# Antibody Fv substitutions against a bacterial endonuclease

Target, a bacterial endonuclease: MPFHVYILRSESTNRFYIGQTQDLEERLVYHNANYSKSLRNRGPWHLVYKQGYSTRVEAVRRERQIKSWKDRDMIERLVRASR

Starting Fv, numbered sequentially along each chain: VH: DVQLQESGPSLVKPSQTLSLTCSVTGDSFTSYGWSWIRKFPGNRLEYMGYVRKSGSAYYNPSLKSRISITRDTSKNQYYLDLNSVTTEDTATYYCANLLLAYWGQGTLVTVSA VL: DIVLTQSPATLSVTPGNSVSLSCRASQSVDDELHWYQQKSHESPRLLIKAADERVSGIPSRFSGSGSGTDFTLSINSVETEDFGMYFCQQRYSQPTTFGGGTKLEIK

Predicted starting complex, target first:
């Protein structure tokens, strides 16, 4: 499962960030170094959810689906259920 | 105060393996991984891949069958091997940290018969 | 792969004047577009990350803007030390790619 959908949580703001990637470890380092405006200065960011997929298309579709919820409680339930 | 320096041969013959070493020095090793990048004649840059602190690597798909990036933590060194080179692999090779914030000076490798 | 197209290829400028360098992505990279400077006989130096954040130690005459597919690096009052190559770079999607560069040279 080379592709992942992931959710980060900000320790400082408790905001969520949803993304997809081929390398989670690299993306965490990248985001915590402020290489993205939406995460900039709101670190540290921690991984709280991941789901693997065999194709990029599947991962992008799931990323879009989770983003479409626009509902913090739904995201928190997803994160809790994955523990 | 991290410093990176490339070393290896400046001339390699076609069909051989290009092998380079990146030596890391400094008082902080909070780096999460190390990258190789090359610049062709004409100033085109190509990201080649990286090796993580754990030893696992990512390779640009354009190079995947020919490239290996490895490391030796006891020596603070990491290595590039590029197999089956041609004259089109002539470039200046740079090592850098994972996020490309710190770069070595670069080393020109010419592939010629 | 995401292709980054920089324009113009060469920009001739008299010191003291201001310039803008363009980078266009073949698909959206959100704000994950970074700028590098490479002077003759030097390694690339990171100038701007995340479209508009100057890295520590970079003079305020450098600024970045844009999002999605269209990005600009601006240099107010170009100084003689600014001549060299400028590259944009995206890390939104693997593989990481660079633009073809803009050469900033003295007029």
């Amino acid at each position: 499962m080379p592709f992942h959908v992931y959710i980060l949580r900000s320790e400082s703001t408790n905001r969520f960030y949803i993304g997809q990637t081929q390398d989670l470890e690299e993306r965490l380092v990248y985001h915590n170094a402020n290489y993205s405006k939406s995460l900039r200065n709101r670190g540290p960011w921690h991984l709280v959810y991941k789901q693997g997929y065999s194709t990029r298309v599947e991962a992008v579709r799931r990323e879009r689906q989770i983003k479409s919820w626009k509902d913090r409680d739904m995201i928190e339930r997803l994160v809790r259920a994955s523990r | 105060d991290v410093q990176l320096q490339e070393s290896g041969p400046s001339l390699v013959k076609p069909s051989q393996t290009l092998s380079l070493t990146c030596s890391v020095t400094g008082d902080s090793f909070t780096s999460y991984g190390w990258s190789w990048i090359r610049k062709f004649p004409g100033n085109r840059l190509e990201y080649m891949g990286y090796v993580r602190k754990s030893g696992s690597a990512y390779y640009n798909p354009s190079l995947k069958s020919r490239i290996s990036i490895t490391r030796d933590t006891s020596k603070n060194q990491y290595y590039l091997d590029l197999n089956s080179v041609t004259t089109e692999d002539t470039a200046t090779y740079y090592c850098a940290n994972l996020l490309l914030a710190y770069w070595g000076q670069g080393t020109l490798v010419t592939v010629s018969a | 792969d995401i292709v980054l197209t920089q324009s113009p290829a060469t920009l001739s400028v008299t010191p003291g004047n201001s310039v803008s360098l363009s980078c266009r992505a073949s698909q959206s990279v959100d704000d994950e577009l970074h700028w590098y400077q490479q002077k003759s006989h030097e390694s690339p130096r990171l100038l701007i990350k995340a479209a508009d954040e100057r890295v520590s130690g970079i003079p305020s005459r450098f600024s970045g803007s844009g999002s999605g597919t269209d990005f600009t690096l601006s240099i107010n009052s170009v100084e003689t030390e600014d001549f060299g190559m400028y590259f944009c770079q995206q890390r939104y999607s693997q593989p990481t790619t660079f633009g073809g560069g803009t050469k900033l040279e003295i007029k």

All structures and binding outcomes here were predictions, with no experimental measurements behind them.

## VL E32A

The VL E32A mutant's predicted affinity rose above that of the starting design, making it the running best. In CDR-L1, VL E32 had formed a salt bridge with target R27, hydrogen-bonded to target Y30 and rested against Y30 and S36. Alanine only grazed Y30, while VL Q94 gained a hydrogen bond to target D23. The contacts did not readily explain the gain, though burying the glutamate may have cost more than its bonds repaid.

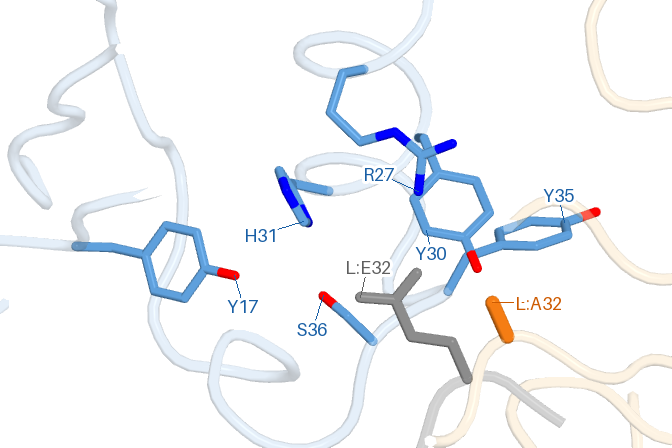
VL E32A near target R27, Y30 and S36, with the old side chain gray, the new one orange and target residues blue. Dashes in these pictures mark polar contacts in a single prediction; some don't hold up in repeat predictions, and the text doesn't count them.

## VH F29V, VL A32D and VL E53D

This mutant was expected to bind less avidly than the running best and was dropped. VL D32 restored the salt bridge to target R27, and VL D53 in CDR-L2 kept the one to target R40. VH 29 in CDR-H1 had no steady contact with either side chain. Elsewhere, VL H34 lost its packing against target Y30. Returning an acid to VL 32 may have hurt, but the substitutions were not separated.

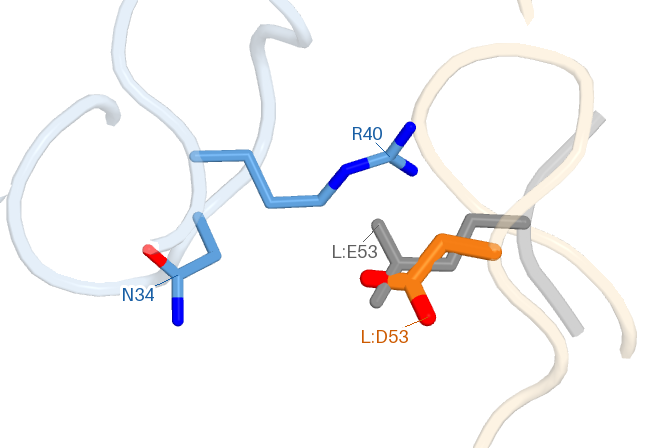
VL E53D beside target N34 and R40.

## VL R91G

The predicted effect of VL R91G on binding was a large reduction from the running best. This CDR-L3 arginine had formed a salt bridge with target E26, made a backbone hydrogen bond with R27 and lain against Y30. With glycine, the complex could not be modelled reliably, suggesting that the long cationic side chain was an anchor.

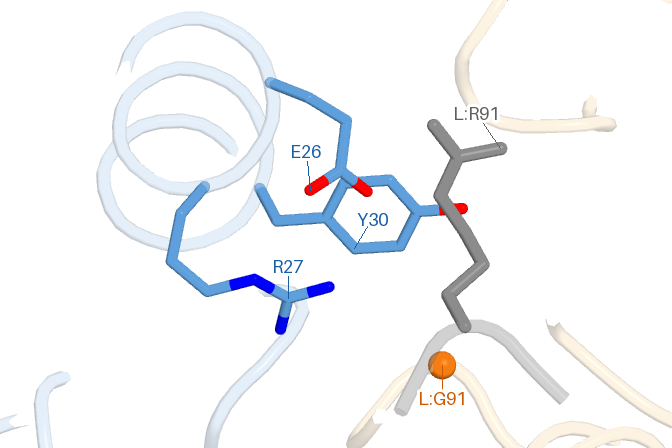
VL R91G with target E26, R27 and Y30.

## VL V55L

Predicted binding of VL V55L was on par with the running best, which stayed in place. Neither side chain at this CDR-L2 position steadily touched the target. New packing between VL L46 and target Y35 brought no evident benefit.

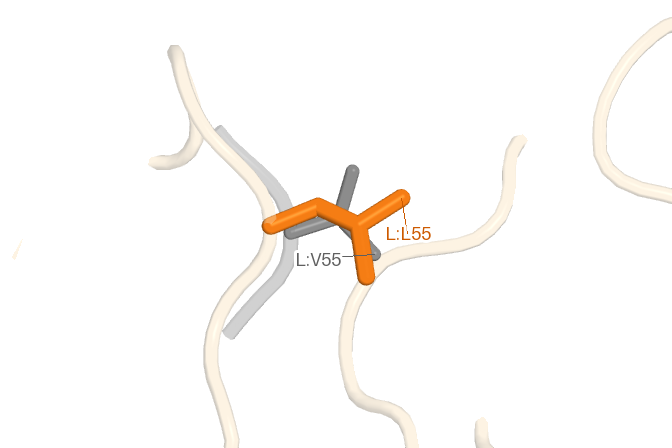
VL V55L, with no target residue close enough to draw.

## VL D52L

The modelled affinity of VL D52L fell below the running best. The CDR-L2 aspartate had formed salt bridges with target K37 and R40, whereas leucine merely brushed K37. VL D31 also stopped packing against K37. A nonpolar side chain was probably a poor partner for this positive patch.

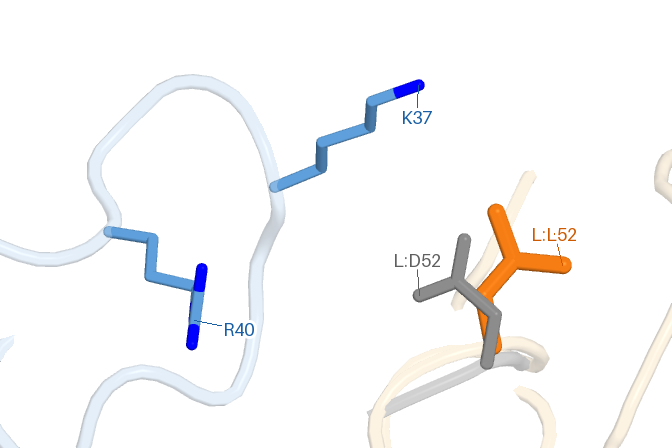
VL D52L facing target K37 and R40.

## VL D52Y

The binder with VL D52Y was predicted to bind less tightly than the running best. Tyrosine lay against target K37 but gave up the salt bridges, and VL Q94 lost its hydrogen bond to target D23. Aromatic packing apparently could not replace charge pairing.

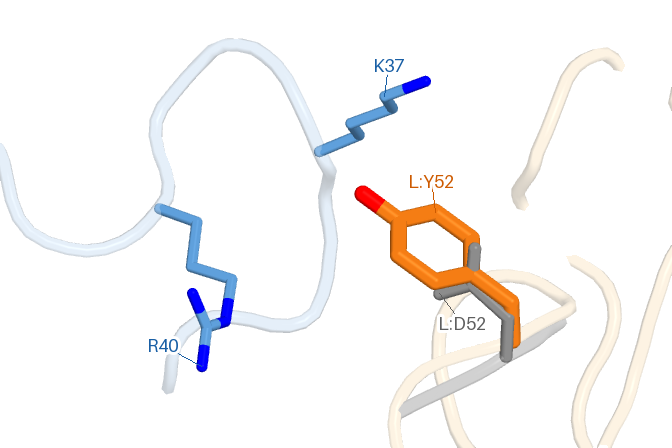
VL D52Y beside target K37 and R40.

## VL H34Y

VL H34Y caused a large drop in predicted binding against the running best. The CDR-L1 histidine had hydrogen-bonded to target Y30 and nestled against Y30 and Y35. No dependable binding pose emerged with tyrosine, perhaps because its larger ring and hydroxyl crowded those target rings.

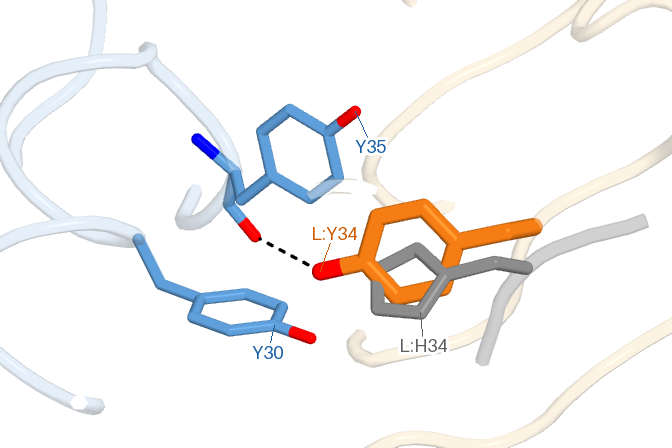
VL H34Y next to target Y30 and Y35.

## VL R91D

For VL R91D, computed binding was far weaker than that of the running best. As with glycine, the binder could not be placed with confidence. Aspartate lacked arginine's reach along target Y30 and would probably repel target E26.

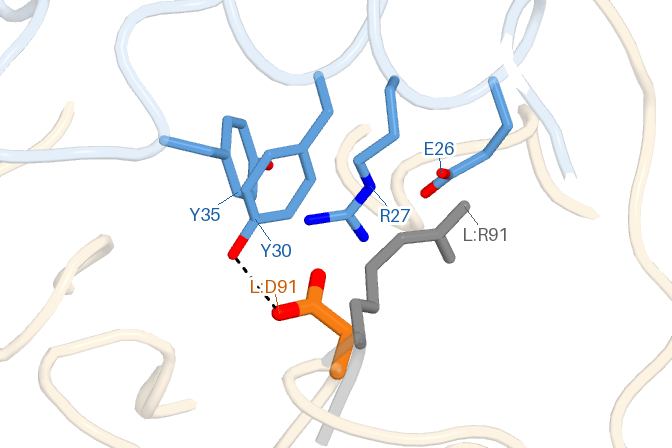
VL R91D with target E26, R27, Y30 and Y35.

## VL K49R

The VL K49R mutant's predicted affinity sank below the running best. At this framework position, both residues hydrogen-bonded to the backbone of target A33 and packed against N34 and Y35. The unchanged contacts left the loss unexplained.

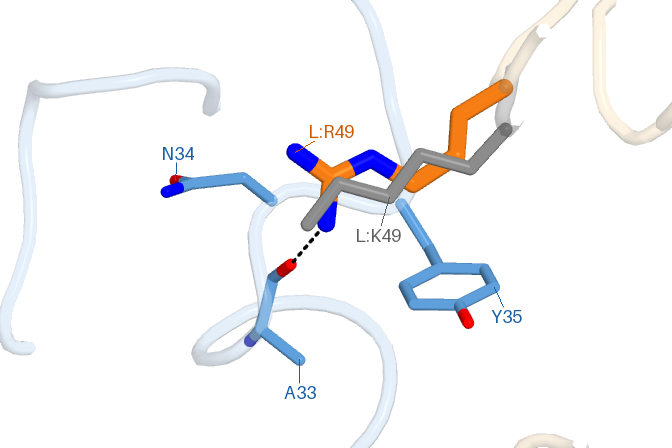
VL K49R near target A33, N34 and Y35.

## VL Y92W

The binder with VL Y92W was expected to bind about as well as the running best and was not kept. The CDR-L3 tyrosine had only skimmed target Q20, R27 and R56, and the larger tryptophan found no lasting contact.

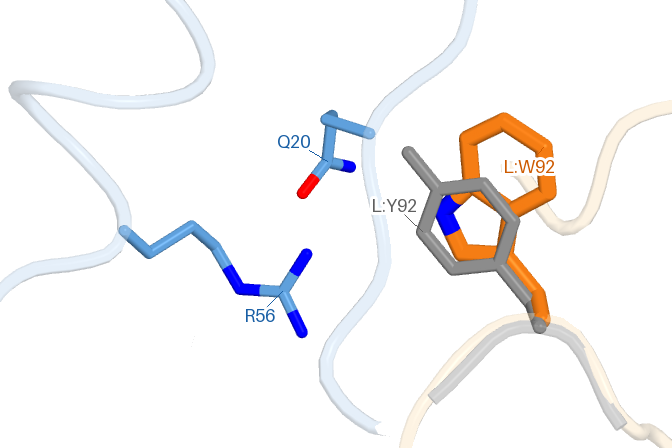
VL Y92W near target Q20 and R56.

## VL Y92N

The predicted effect of VL Y92N was roughly neutral, leaving the running best unchanged. Asparagine also made no steady contact. Since large aromatic and small polar replacements fared alike, VL 92 probably contributed little.

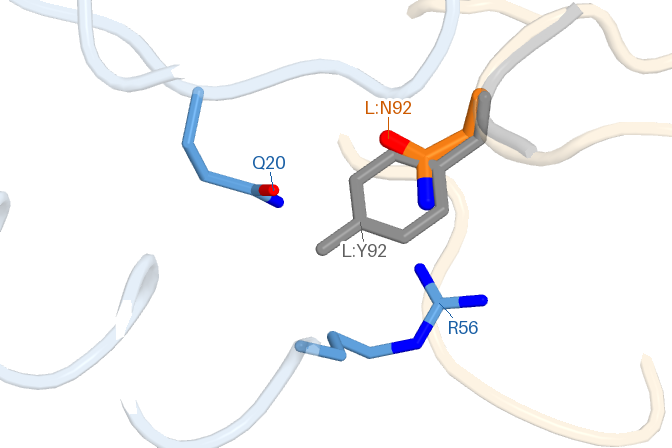
VL Y92N near target Q20 and R56.

## VL D30K, VL E53D and VL Q94L

This mutant's predicted binding was stronger than that of the running best, and all three substitutions were carried forward. In CDR-L3, VL L94 kept glutamine's packing and backbone hydrogen bond with target Q22 but lost the bond to D23. VH Y50 gained packing against target D23 and E26, and VH R52 against D23. VL D53 preserved the salt bridge and packing with target R40.

In CDR-L1, VL D30 had made no steady contact, and lysine put a like charge near target K67, which would not normally help. Closer CDR-H2 packing may have contributed, but no single substitution could be credited.

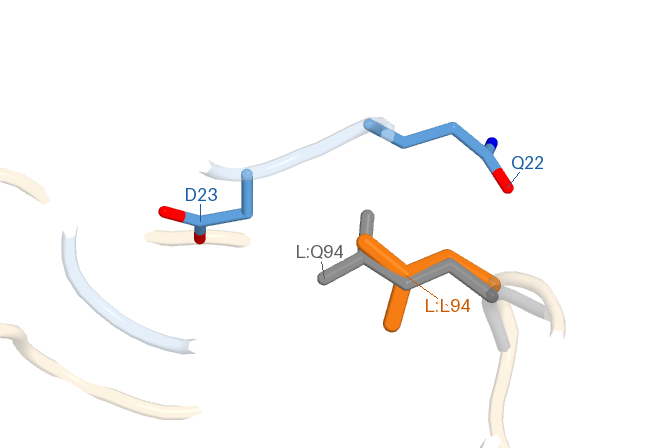
VL Q94L beside target Q22 and D23.

## VH K53H, VL A51E and VL D52E

This mutant's modelled affinity fell below the new running best. In CDR-H2, VH H53 lost lysine's backbone hydrogen bond with target E25, although VH R52 gained a salt bridge there. VL E51 lost alanine's glancing contact with target K37, and VL E52 paired with K37 but no longer R40. Packing by VH Y50 and VH R52 also receded, so several causes were possible.

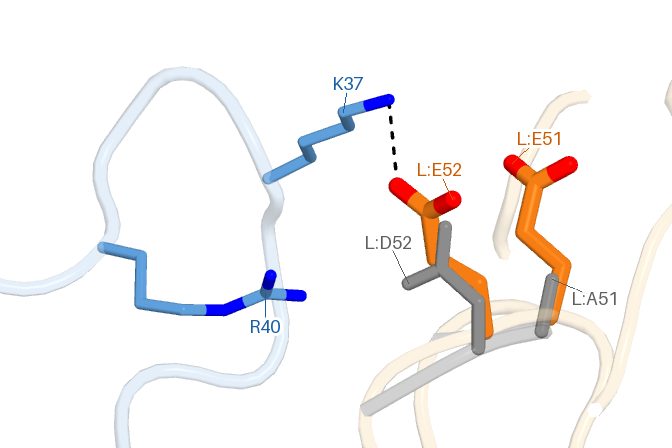
VL A51E and VL D52E near target K37 and R40.

## VL R91K

The binder with VL R91K was predicted to bind less avidly than the running best. Unlike glycine and aspartate, lysine retained the contacts with target E26, R27 and Y30. However, VH K53 and VH S54 lost their backbone hydrogen bonds with target E25. Charge and length seemed to preserve the pose, while arginine's broad guanidinium group may have seated it better.

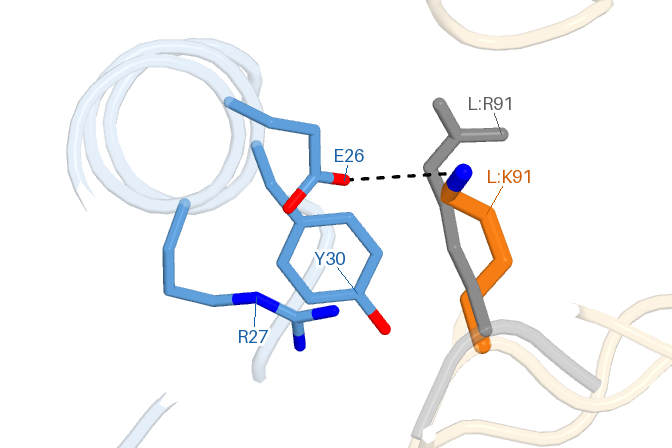
VL R91K with target E26, R27 and Y30.

## VL L94I

VL L94I had an essentially neutral effect on predicted binding and did not replace the running best. Isoleucine kept the packing and backbone hydrogen bond with target Q22, suggesting that branching mattered little. VL D52 lost its salt bridge to target R40 without an evident penalty.

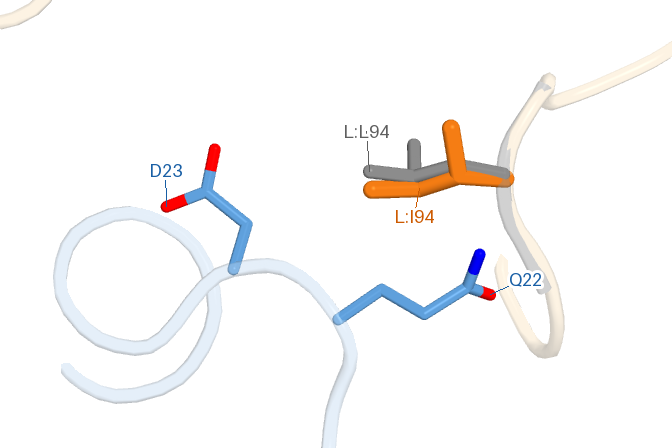
VL L94I beside target Q22 and D23.

## VL D52E

With VL D52E alone, predicted binding was weaker than that of the running best. Glutamate kept the salt bridge to target K37 but missed R40, and CDR-H2 lost contacts with target D23 and E25. The preceding mutant had tolerated losing the R40 bridge, so the longer side chain may have hurt by shifting the wider fit.

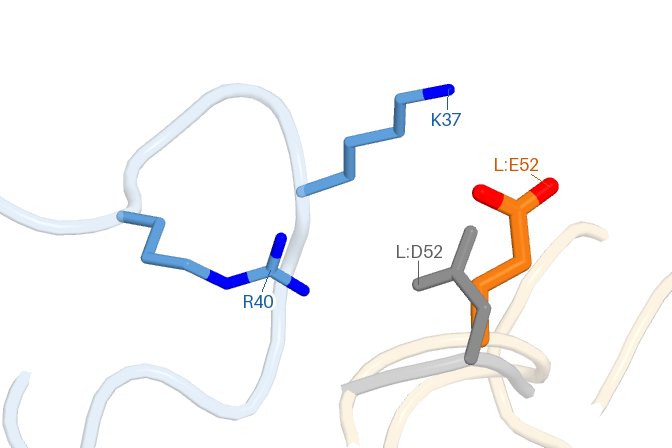
VL D52E facing target K37 and R40.

## VH R52K, VL Y92F and VL L94Y

This mutant's computed affinity dropped below the running best. VH K52 kept the salt bridge to target D23 and added one to E25, but VH K53 and VH S54 lost their hydrogen bonds with E25. VL Y94 still packed against target Q22, trading the backbone hydrogen bond there for a bond to E26. VL F92 had no steady contact. The lost bonds may have outweighed the new ones, though no substitution was isolated.

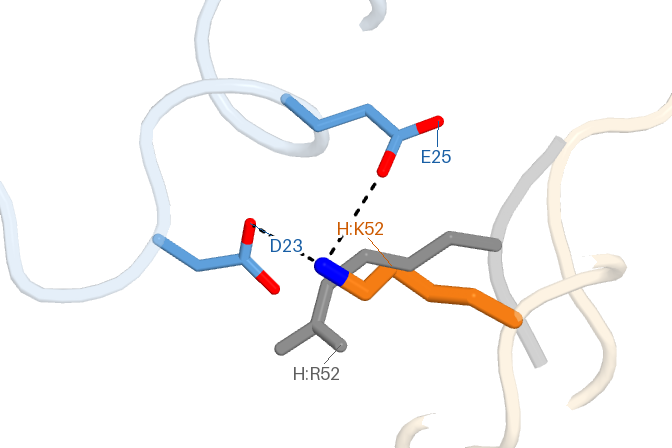
VH R52K beside target D23 and E25.

## VH F29V

The binder with VH F29V alone was expected to bind more avidly than the running best, and it was kept. Neither phenylalanine nor valine steadily touched the target. The only new contact put VL R91 near the like-charged target R27, which did not explain the gain. An indirect effect on CDR-H1 shape was possible. This substitution had also been in the weaker mutant containing VL A32D, showing how a combination could mask a useful change.

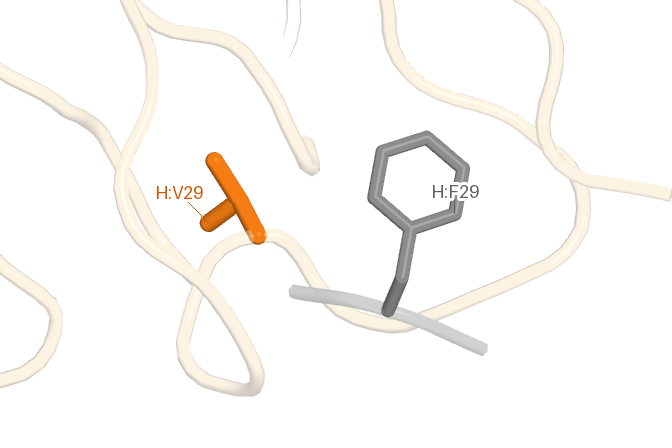
VH F29V, with the old binder laid onto the new pose and no target residue close enough to draw.

## The resulting design

The best design carried VH F29V with VL D30K, E32A, E53D and Q94L. Its interface was modelled confidently, and its predicted binding was far better than the starting design's.

Final sequence: VH: DVQLQESGPSLVKPSQTLSLTCSVTGDSVTSYGWSWIRKFPGNRLEYMGYVRKSGSAYYNPSLKSRISITRDTSKNQYYLDLNSVTTEDTATYYCANLLLAYWGQGTLVTVSA VL: DIVLTQSPATLSVTPGNSVSLSCRASQSVKDALHWYQQKSHESPRLLIKAADDRVSGIPSRFSGSGSGTDFTLSINSVETEDFGMYFCQQRYSLPTTFGGGTKLEIK

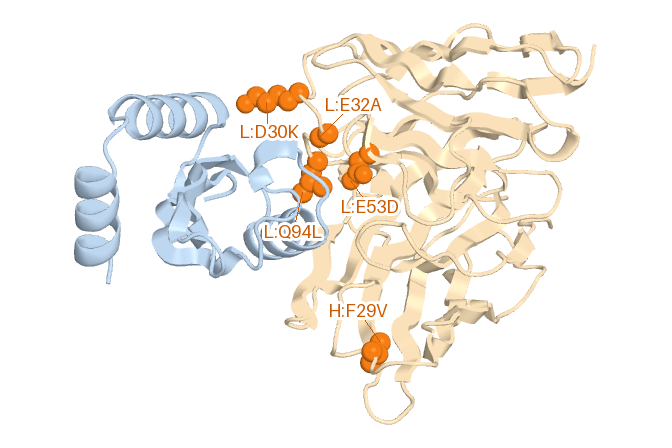
The final complex, with the target pale blue, the binder pale orange and side chains differing from the start as orange spheres.

## What the predictions favored

The most sensitive positions faced target E26, Y30 and Y35. The predictions favored arginine at VL 91, pairing with E26 and lying along Y30, and histidine at VL 34 against both tyrosines. Lysine was preferred to arginine at VL 49. VH L98 and VH L99, never varied, supplied nonpolar packing around target V29.

On one flank, target K37 and R40 were best met by aspartate at VL 52, with an acid retained at VL 53. On the other, VH Y50, R52, K53 and S54 met the acidic target residues D23, E25 and E26, while leucine or isoleucine at VL 94 suited target Q22. Smaller nonpolar residues were favored at VL 32 (alanine) and VH 29 (valine). VL 55 and VL 92 tolerated the replacements tried singly.

The predictions argued most strongly against glycine or aspartate at VL 91 and tyrosine at VL 34. They also disfavored uncharged or longer side chains at VL 52 and, less certainly, an acid at VL 32 despite its salt bridge. Even conservative swaps at VL 49, VL 52 and VL 91 weakened predicted binding, so matching the target's charge was not enough.